The target was NapD from Hyphomicrobiales, a chaperone of periplasmic nitrate reductase. The site lay across its β-strands and the loops near both ends of its chain.

Target sequence: MDDVRHISSAVVIAFPHRCAEVAARLEALPDTEVHYVQDGKIVIVLEGASTGEVGSRLAAIGLMDGVLAANLVFEQIDIQDDPGAVP

Starting minibinder, 65 residues: SDEMLADLSKEERNQFALVVYVGFIVAPQPKDRKEAKEKLEEMKKKTKNPYIKKMMEDVIKELEQ

Computed backbone of the complex, before any changes:
């Protein structure tokens, strides 16, 4: 049992007039950090025991009242030297 | 893969959040791009995590167009 903590970041899109309310609810969630709140967009960092747990929590965030979308940001930045375009 | 962003320190989490903020919130707004690029370049100098640094490089490149 390794205590490895999986980390992901997400951008949460909220209705503009409810953004502060949504940010406060996100801040109250366990293992969830709110870092930026601007123009209905909220940057969070999630951590958990597995990527599955983090993904499930993000899905739940996407269903929160006042949330329009919750987009997981994984960095797949330039990991391979693949020249191919995606079809 | 998934493990690339495991066990990030508090400093690394702040760096990750900054690059996400710049890339997804600031970059679409032309008036803020120059200041955002400068801030990101300065933070990149302090960033040791190779995956976070690559994210910063990609966002900086986007801001240059």
């Amino acid at each position: 049992m390794d205590d490895v903590r999986h980390i992901s970041s997400a951008v949460v899109i909220a209705f503009p007039h409810r953004c502060a309310e949504v940010a406060a609810r996100l801040e109250a969630l366990p293992d969830t950090e709110v870092h930026y709140v601007q123009d209905g967009k909220i940057v969070i960092v999630l951590e958990g025991a597995s990527t599955g747990e983090v993904g499930s929590r993000l899905a739940a965030i996407g269903l929160m009242d006042g949330v329009l979308a919750a987009n997981l940001v994984f960095e797949q930045i330039d990991i391979q030297d693949d020249p191919g375009a995606v079809p | 893969s998934d493990e690339m962003l495991a066990d990030l320190s508090k400093e690394e989490r702040n760096q990750f959040a900054l690059v996400v903020y710049v890339g997804f919130i600031v970059a679409p707004q032309p008036k803020d791009r120059k200041e955002a690029k400068e801030k990101l370049e300065e933070m990149k100098k302090k960033t040791k995590n190779p995956y976070i640094k690559k994210m910063m490089e990609d966002v900086i490149k986007e801001l240059e167009q």

The binder's N-terminal loop paired with the backbone of target Arg5 and Ile7, helix 1 lay over the strands, and helix 3 reached target Ile77. All structures, and every verdict on whether a substitution strengthened, weakened or preserved binding, were computed rather than measured. Each step was made from, and compared with, the baseline: the best design up to that point.

## Step 1: p.Asp7His/p.Asp58Ala

Binder loop residue Asp7 rested against target Val4 and hydrogen-bonded to the Arg5 backbone, while Asp58 in helix 3 grazed target Ile77. With both substitutions, the binder was predicted to bind less readily. No reliable pose emerged, and neither substitution could be blamed individually.

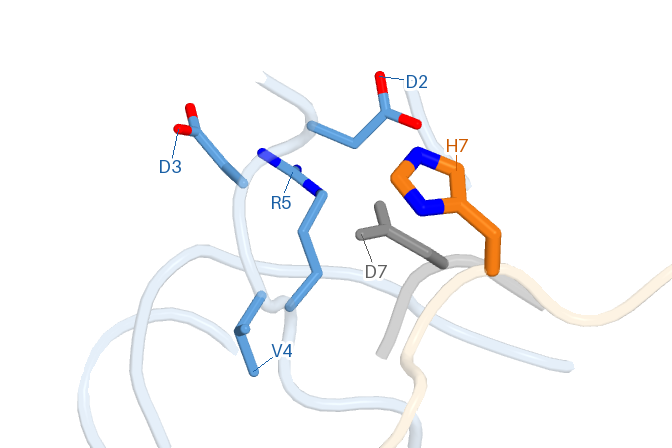
The p.Asp7His substitution near target Asp3, Val4 and Arg5, with the old side chain gray, the new one orange and target residues blue. Each close-up shows one of several predicted models, with close polar atoms joined by dashes; the description keeps to bonds found in a majority of the models.

## Step 2: p.Ile25Asp

Ile25, in binder helix 1, leaned on target Gln38 and Lys41. Swapping in aspartate left a weaker predicted binder. Its placement was uncertain, but a short carboxylate probably could not replace nonpolar packing along those side chains.

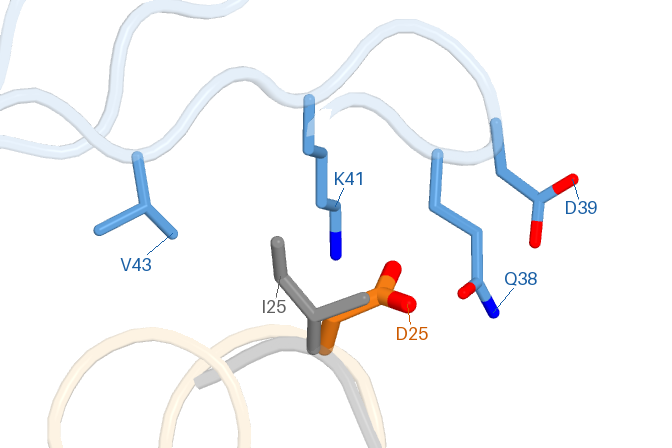
The p.Ile25Asp variant laid onto the baseline pose, beside target Gln38 and Lys41.

## Step 3: p.Asp2Thr/p.Asp58Lys

Binder loop residue Asp2 had no lasting contact, and Asp58 only brushed target Ile77. The modelled variant looked neither better nor worse than the baseline and was not kept. Thr2 met target Thr51, Lys58 skimmed target Asp82, and binder Tyr51 reached target Ile79. These peripheral contacts apparently added little.

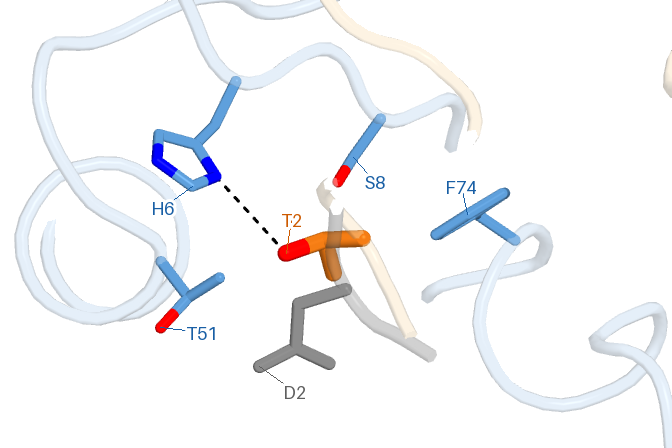
The p.Asp2Thr substitution near target His6, Thr51 and Phe74.

## Step 4: p.Leu5Tyr/p.Ala17Leu

Binder loop residue Leu5 shared a backbone hydrogen bond with target Ile7, and Ala17 in helix 1 sat against target His35 and Tyr36. The variant's computed interface was poorer than the baseline's, with no dependable pose. Leucine may have crowded the two rings, although Tyr5 could also have been responsible.

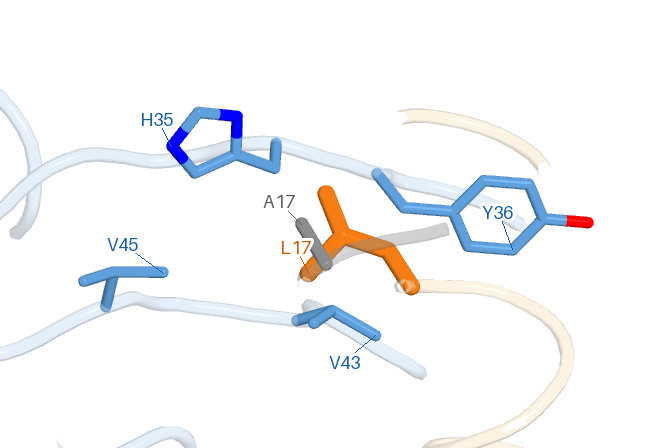
The p.Ala17Leu substitution beside target His35 and Tyr36.

## Step 5: p.Arg13Gln

Arg13, in binder helix 1, formed salt bridges with target Glu33 and Glu47. Predicted binding by the glutamine variant trailed that of the baseline. Its contacts could not be assigned, but a shorter, neutral side chain would give up both charge pairs, which probably explained the loss.

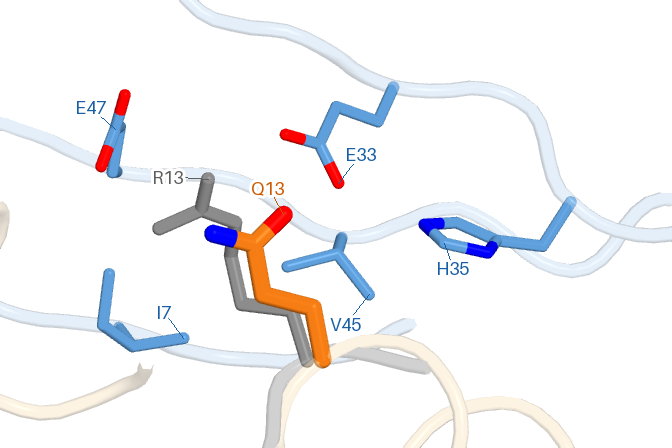
The p.Arg13Gln variant laid onto the baseline pose, near target Glu33 and Glu47.

## Step 6: p.Leu5Tyr/p.Met55Tyr

Binder Leu5 paired with the backbone of target Ile7, while Met55 in helix 3 lay against target Ile77. Expected affinity declined from the baseline. The pose was unresolved; either bulky ring might have fitted poorly where an aliphatic chain had been.

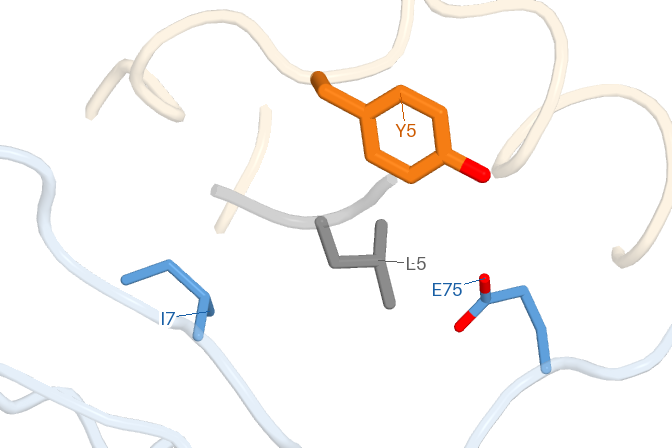
The p.Leu5Tyr substitution laid onto the baseline pose, near target Ile7 and Glu75.

## Step 7: p.Asp7Asn

Binder Asp7, which touched target Val4 and bonded to the Arg5 backbone, was exchanged for its amide. The binder was now predicted to bind more readily and became the baseline. Asn7 kept the same contacts, and binder Ile25 gained one with target Val43. Removing a negative charge near the target's acidic N-terminus may have helped while preserving the hydrogen bonds.

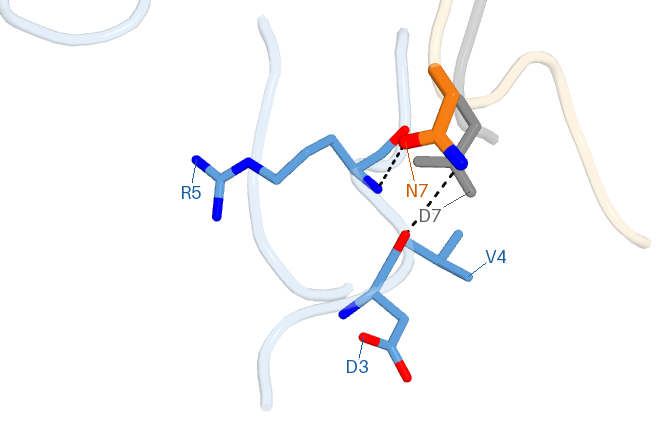
The p.Asp7Asn substitution beside target Asp3, Val4 and Arg5.

## Step 8: p.Tyr21Leu

Tyr21, in binder helix 1, nestled among target Tyr36, Gln38 and Val43 and hydrogen-bonded to Gln38. Introducing leucine gave a much weaker predicted binder, with no trustworthy pose. Hydrophobicity alone apparently could not replace the ring and its hydroxyl.

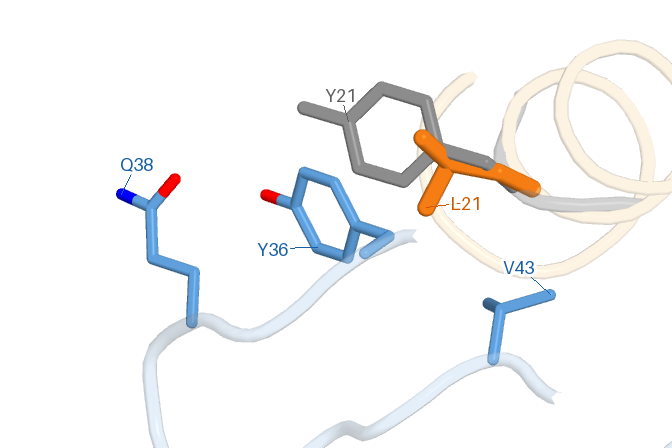
The p.Tyr21Leu substitution among target Tyr36, Gln38 and Val43.

## Step 9: p.Leu5Met/p.Arg13Gln

Binder Leu5 bonded to the backbone of target Ile7, and Arg13 bridged target Glu33 and Glu47. In the model, this variant looked like a far worse binder than the baseline and could not be placed reliably. Lost salt bridges probably contributed, as in step 5; methionine's share was not isolated.

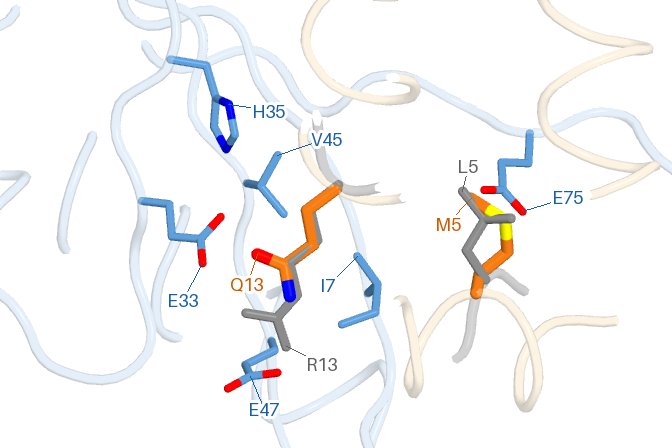
The p.Leu5Met/p.Arg13Gln variant laid onto the baseline pose, near target Ile7, Glu33 and Glu47.

## Step 10: p.Tyr21Glu

Glutamate replaced binder Tyr21, the ring against target Tyr36, Gln38 and Val43. The computed interface was far poorer than the baseline's, and its geometry uncertain. Together with step 8, this suggested that the position needed tyrosine's combination of broad packing surface and hydrogen bonding.

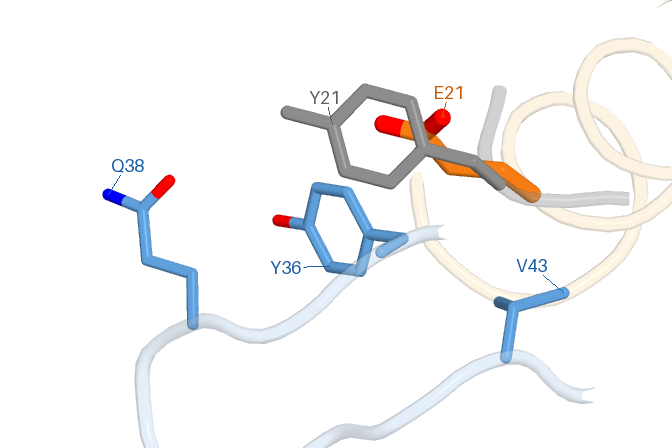
The p.Tyr21Glu substitution among target Tyr36, Gln38 and Val43.

## Step 11: p.Leu5Lys/p.Tyr51Phe

Binder Leu5 held target Ile7 through its backbone, whereas Tyr51 in helix 3 had no persistent contact. Predicted binding fell far behind the baseline's, without a settled pose. Lysine may have disturbed the loop pairing, but the contacts did not establish which substitution mattered.

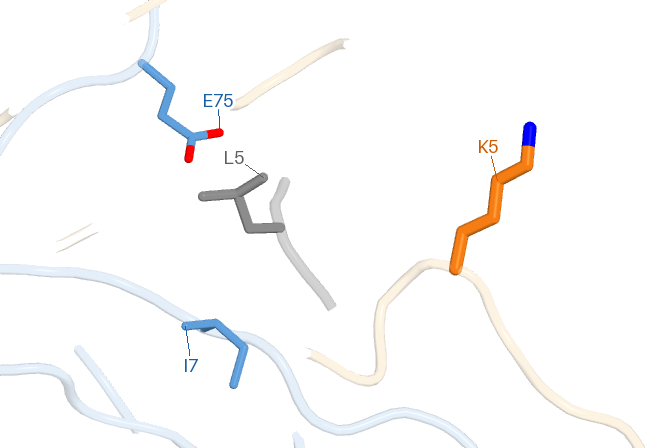
The p.Leu5Lys substitution laid onto the baseline pose, near target Ile7 and Glu75.

## Step 12: p.Phe16Met

Phe16, in binder helix 1, covered target Ile7, Ser8 and Ser9. Expected affinity showed no real departure from the baseline, so phenylalanine stayed. In a shifted pose, Met16 touched target Ser9, Val45 and Phe74. Binder Leu5 and Met55 also reached Phe74, while Ile25 left target Val43. The flexible, nonpolar methionine seemingly traded one packing arrangement for a comparable one.

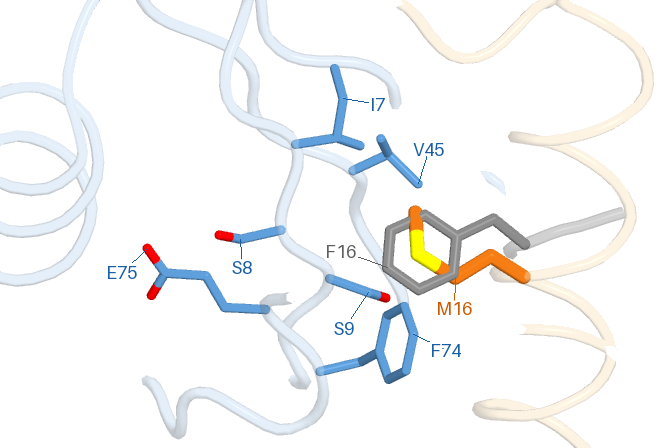
The p.Phe16Met substitution near target Ile7, Ser9, Val45 and Phe74.

## Step 13: p.Ala6Val

Binder loop residue Ala6 made only glancing contact with target Val4, Arg5 and Ile7. Carrying valine, the binder was predicted to bind more readily and became the baseline. The pose shifted, and Val6 packed against target Val4, Arg5 and His6. Its larger, β-branched side chain probably added surface and favored an extended backbone.

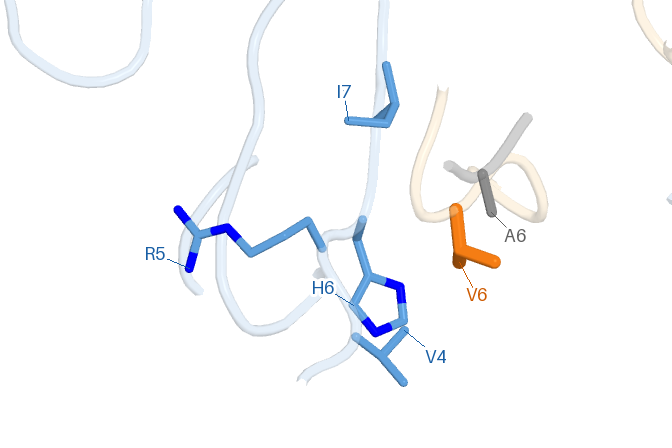
The p.Ala6Val substitution alongside target Val4, Arg5, His6 and Ile7.

## Step 14: p.Glu3Phe/p.Asp58Val

Neither Glu3 in the binder's loop nor Asp58 in helix 3 consistently touched the target. Swapping in both nonpolar residues left a weaker predicted binder. The pose moved, Phe3 just brushed target Ala85, and Val58 found no steady partner. The contacts did not explain the decline.

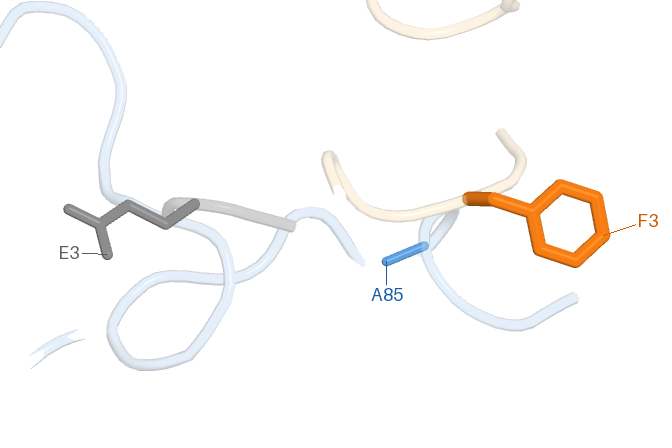
The p.Glu3Phe substitution near target Ala85, with the old binder laid onto the new pose.

## Step 15: p.Leu18Tyr/p.Phe24Lys

In binder helix 1, Leu18 grazed target Tyr36, and Phe24 rested on target Val11 and Val73. The modelled variant looked like a better binder than the baseline, and both substitutions were carried forward. Tyr18 packed against Tyr36. Lys24 kept both valine contacts and added target Ile77, a hydrogen bond to the Asp78 backbone and a salt bridge with Asp81, while binder Ile25 lost target Val43. Lysine's nonpolar stem and charged tip plausibly suited this mixed surface, but neither substitution was tested alone.

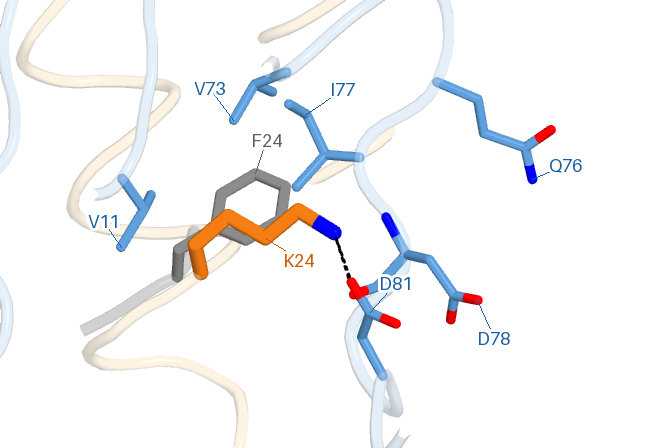
The p.Phe24Lys substitution among target Val11, Val73, Ile77, Asp78 and Asp81.

## Step 16: p.Asp2Asn/p.Gly23Ala

Binder Asp2 lightly touched target Glu75, and Gly23 in helix 1 skimmed target Ile77 and Ile79. The computed interface improved, making this variant the baseline. Asn2 settled against Glu75, while Ala23's contacts remained faint. Binder Lys24 gained a backbone hydrogen bond to target Lys41 but left Val73, and binder Tyr21 lost its packing against target Gln38. Reduced charge repulsion, a steadier helix or both could have accounted for the gain.

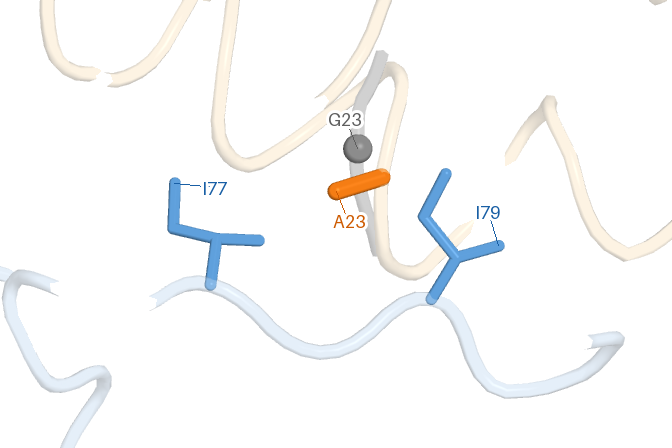
The p.Gly23Ala substitution near target Ile77 and Ile79.

## Step 17: p.Ile25Gln

Binder Ile25 still lay against target Gln38 and Lys41. Predicted binding by the glutamine variant trailed the baseline's by a wide margin. Gln25 kept the Lys41 contact and hydrogen-bonded to the Gln38 backbone. Binder Lys24 regained target Val73 but lost its bond to Asp78, and binder Glu62 left target Ile79. As with aspartate, a polar group seemed a poor replacement for branched, nonpolar packing.

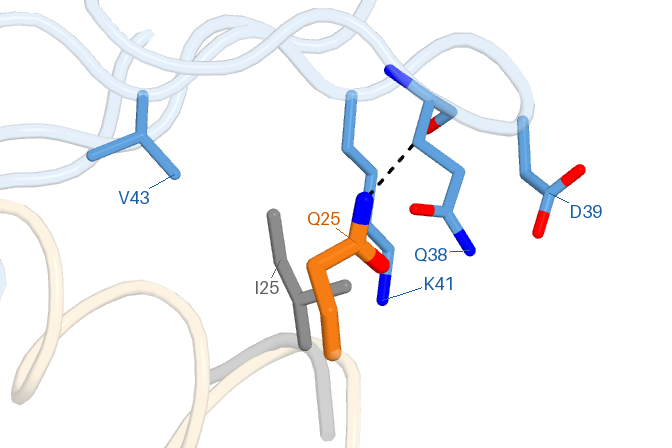
The p.Ile25Gln substitution beside target Gln38, Asp39, Lys41 and Val43.

## The resulting design

The best design came from step 16 and was predicted to bind far better than the start, with a confidently modelled interface. It carried p.Asp2Asn/p.Ala6Val/p.Asp7Asn/p.Leu18Tyr/p.Gly23Ala/p.Phe24Lys.

Final sequence: SNEMLVNLSKEERNQFAYVVYVAKIVAPQPKDRKEAKEKLEEMKKKTKNPYIKKMMEDVIKELEQ

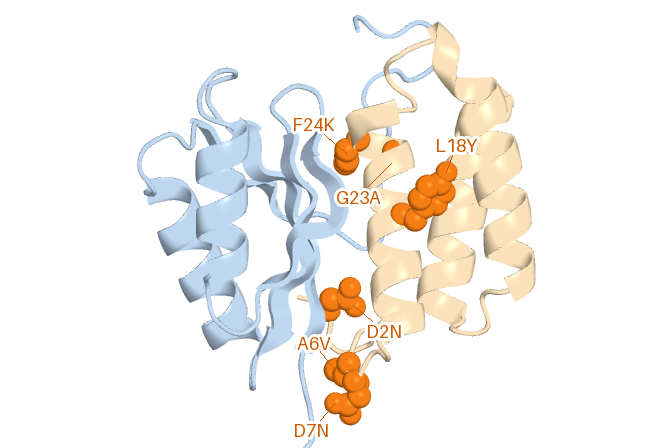
The final complex, with the target pale blue, the binder pale orange and side chains that differ from the start as orange spheres.

## What the predictions favored

Along target Val4 to Ile7, the predictions favored a backbone-paired binder loop with valine at position 6 and neutral asparagine at 7. In helix 1, they favored positively charged Arg13 facing target Glu33 and Glu47, Tyr21 against target Tyr36 and Gln38, and nonpolar Ile25 beside target Lys41. Binder position 16 accepted either phenylalanine or methionine. Tyr18 with Lys24, and Asn2 with Ala23, were supported only as pairs. Helix 3 completed the interface, with Met55, Val59, Glu62 and Leu63 covering target Ile77 and Ile79.

The predictions argued against neutralizing binder Arg13, replacing Tyr21 with leucine or glutamate, and putting polar residues at position 25. Every variant that replaced Leu5 also fared worse, although each carried a second substitution. The same caveat applied to added bulk at Ala17 or Met55, histidine at position 7, and nonpolar residues at peripheral positions 3 and 58.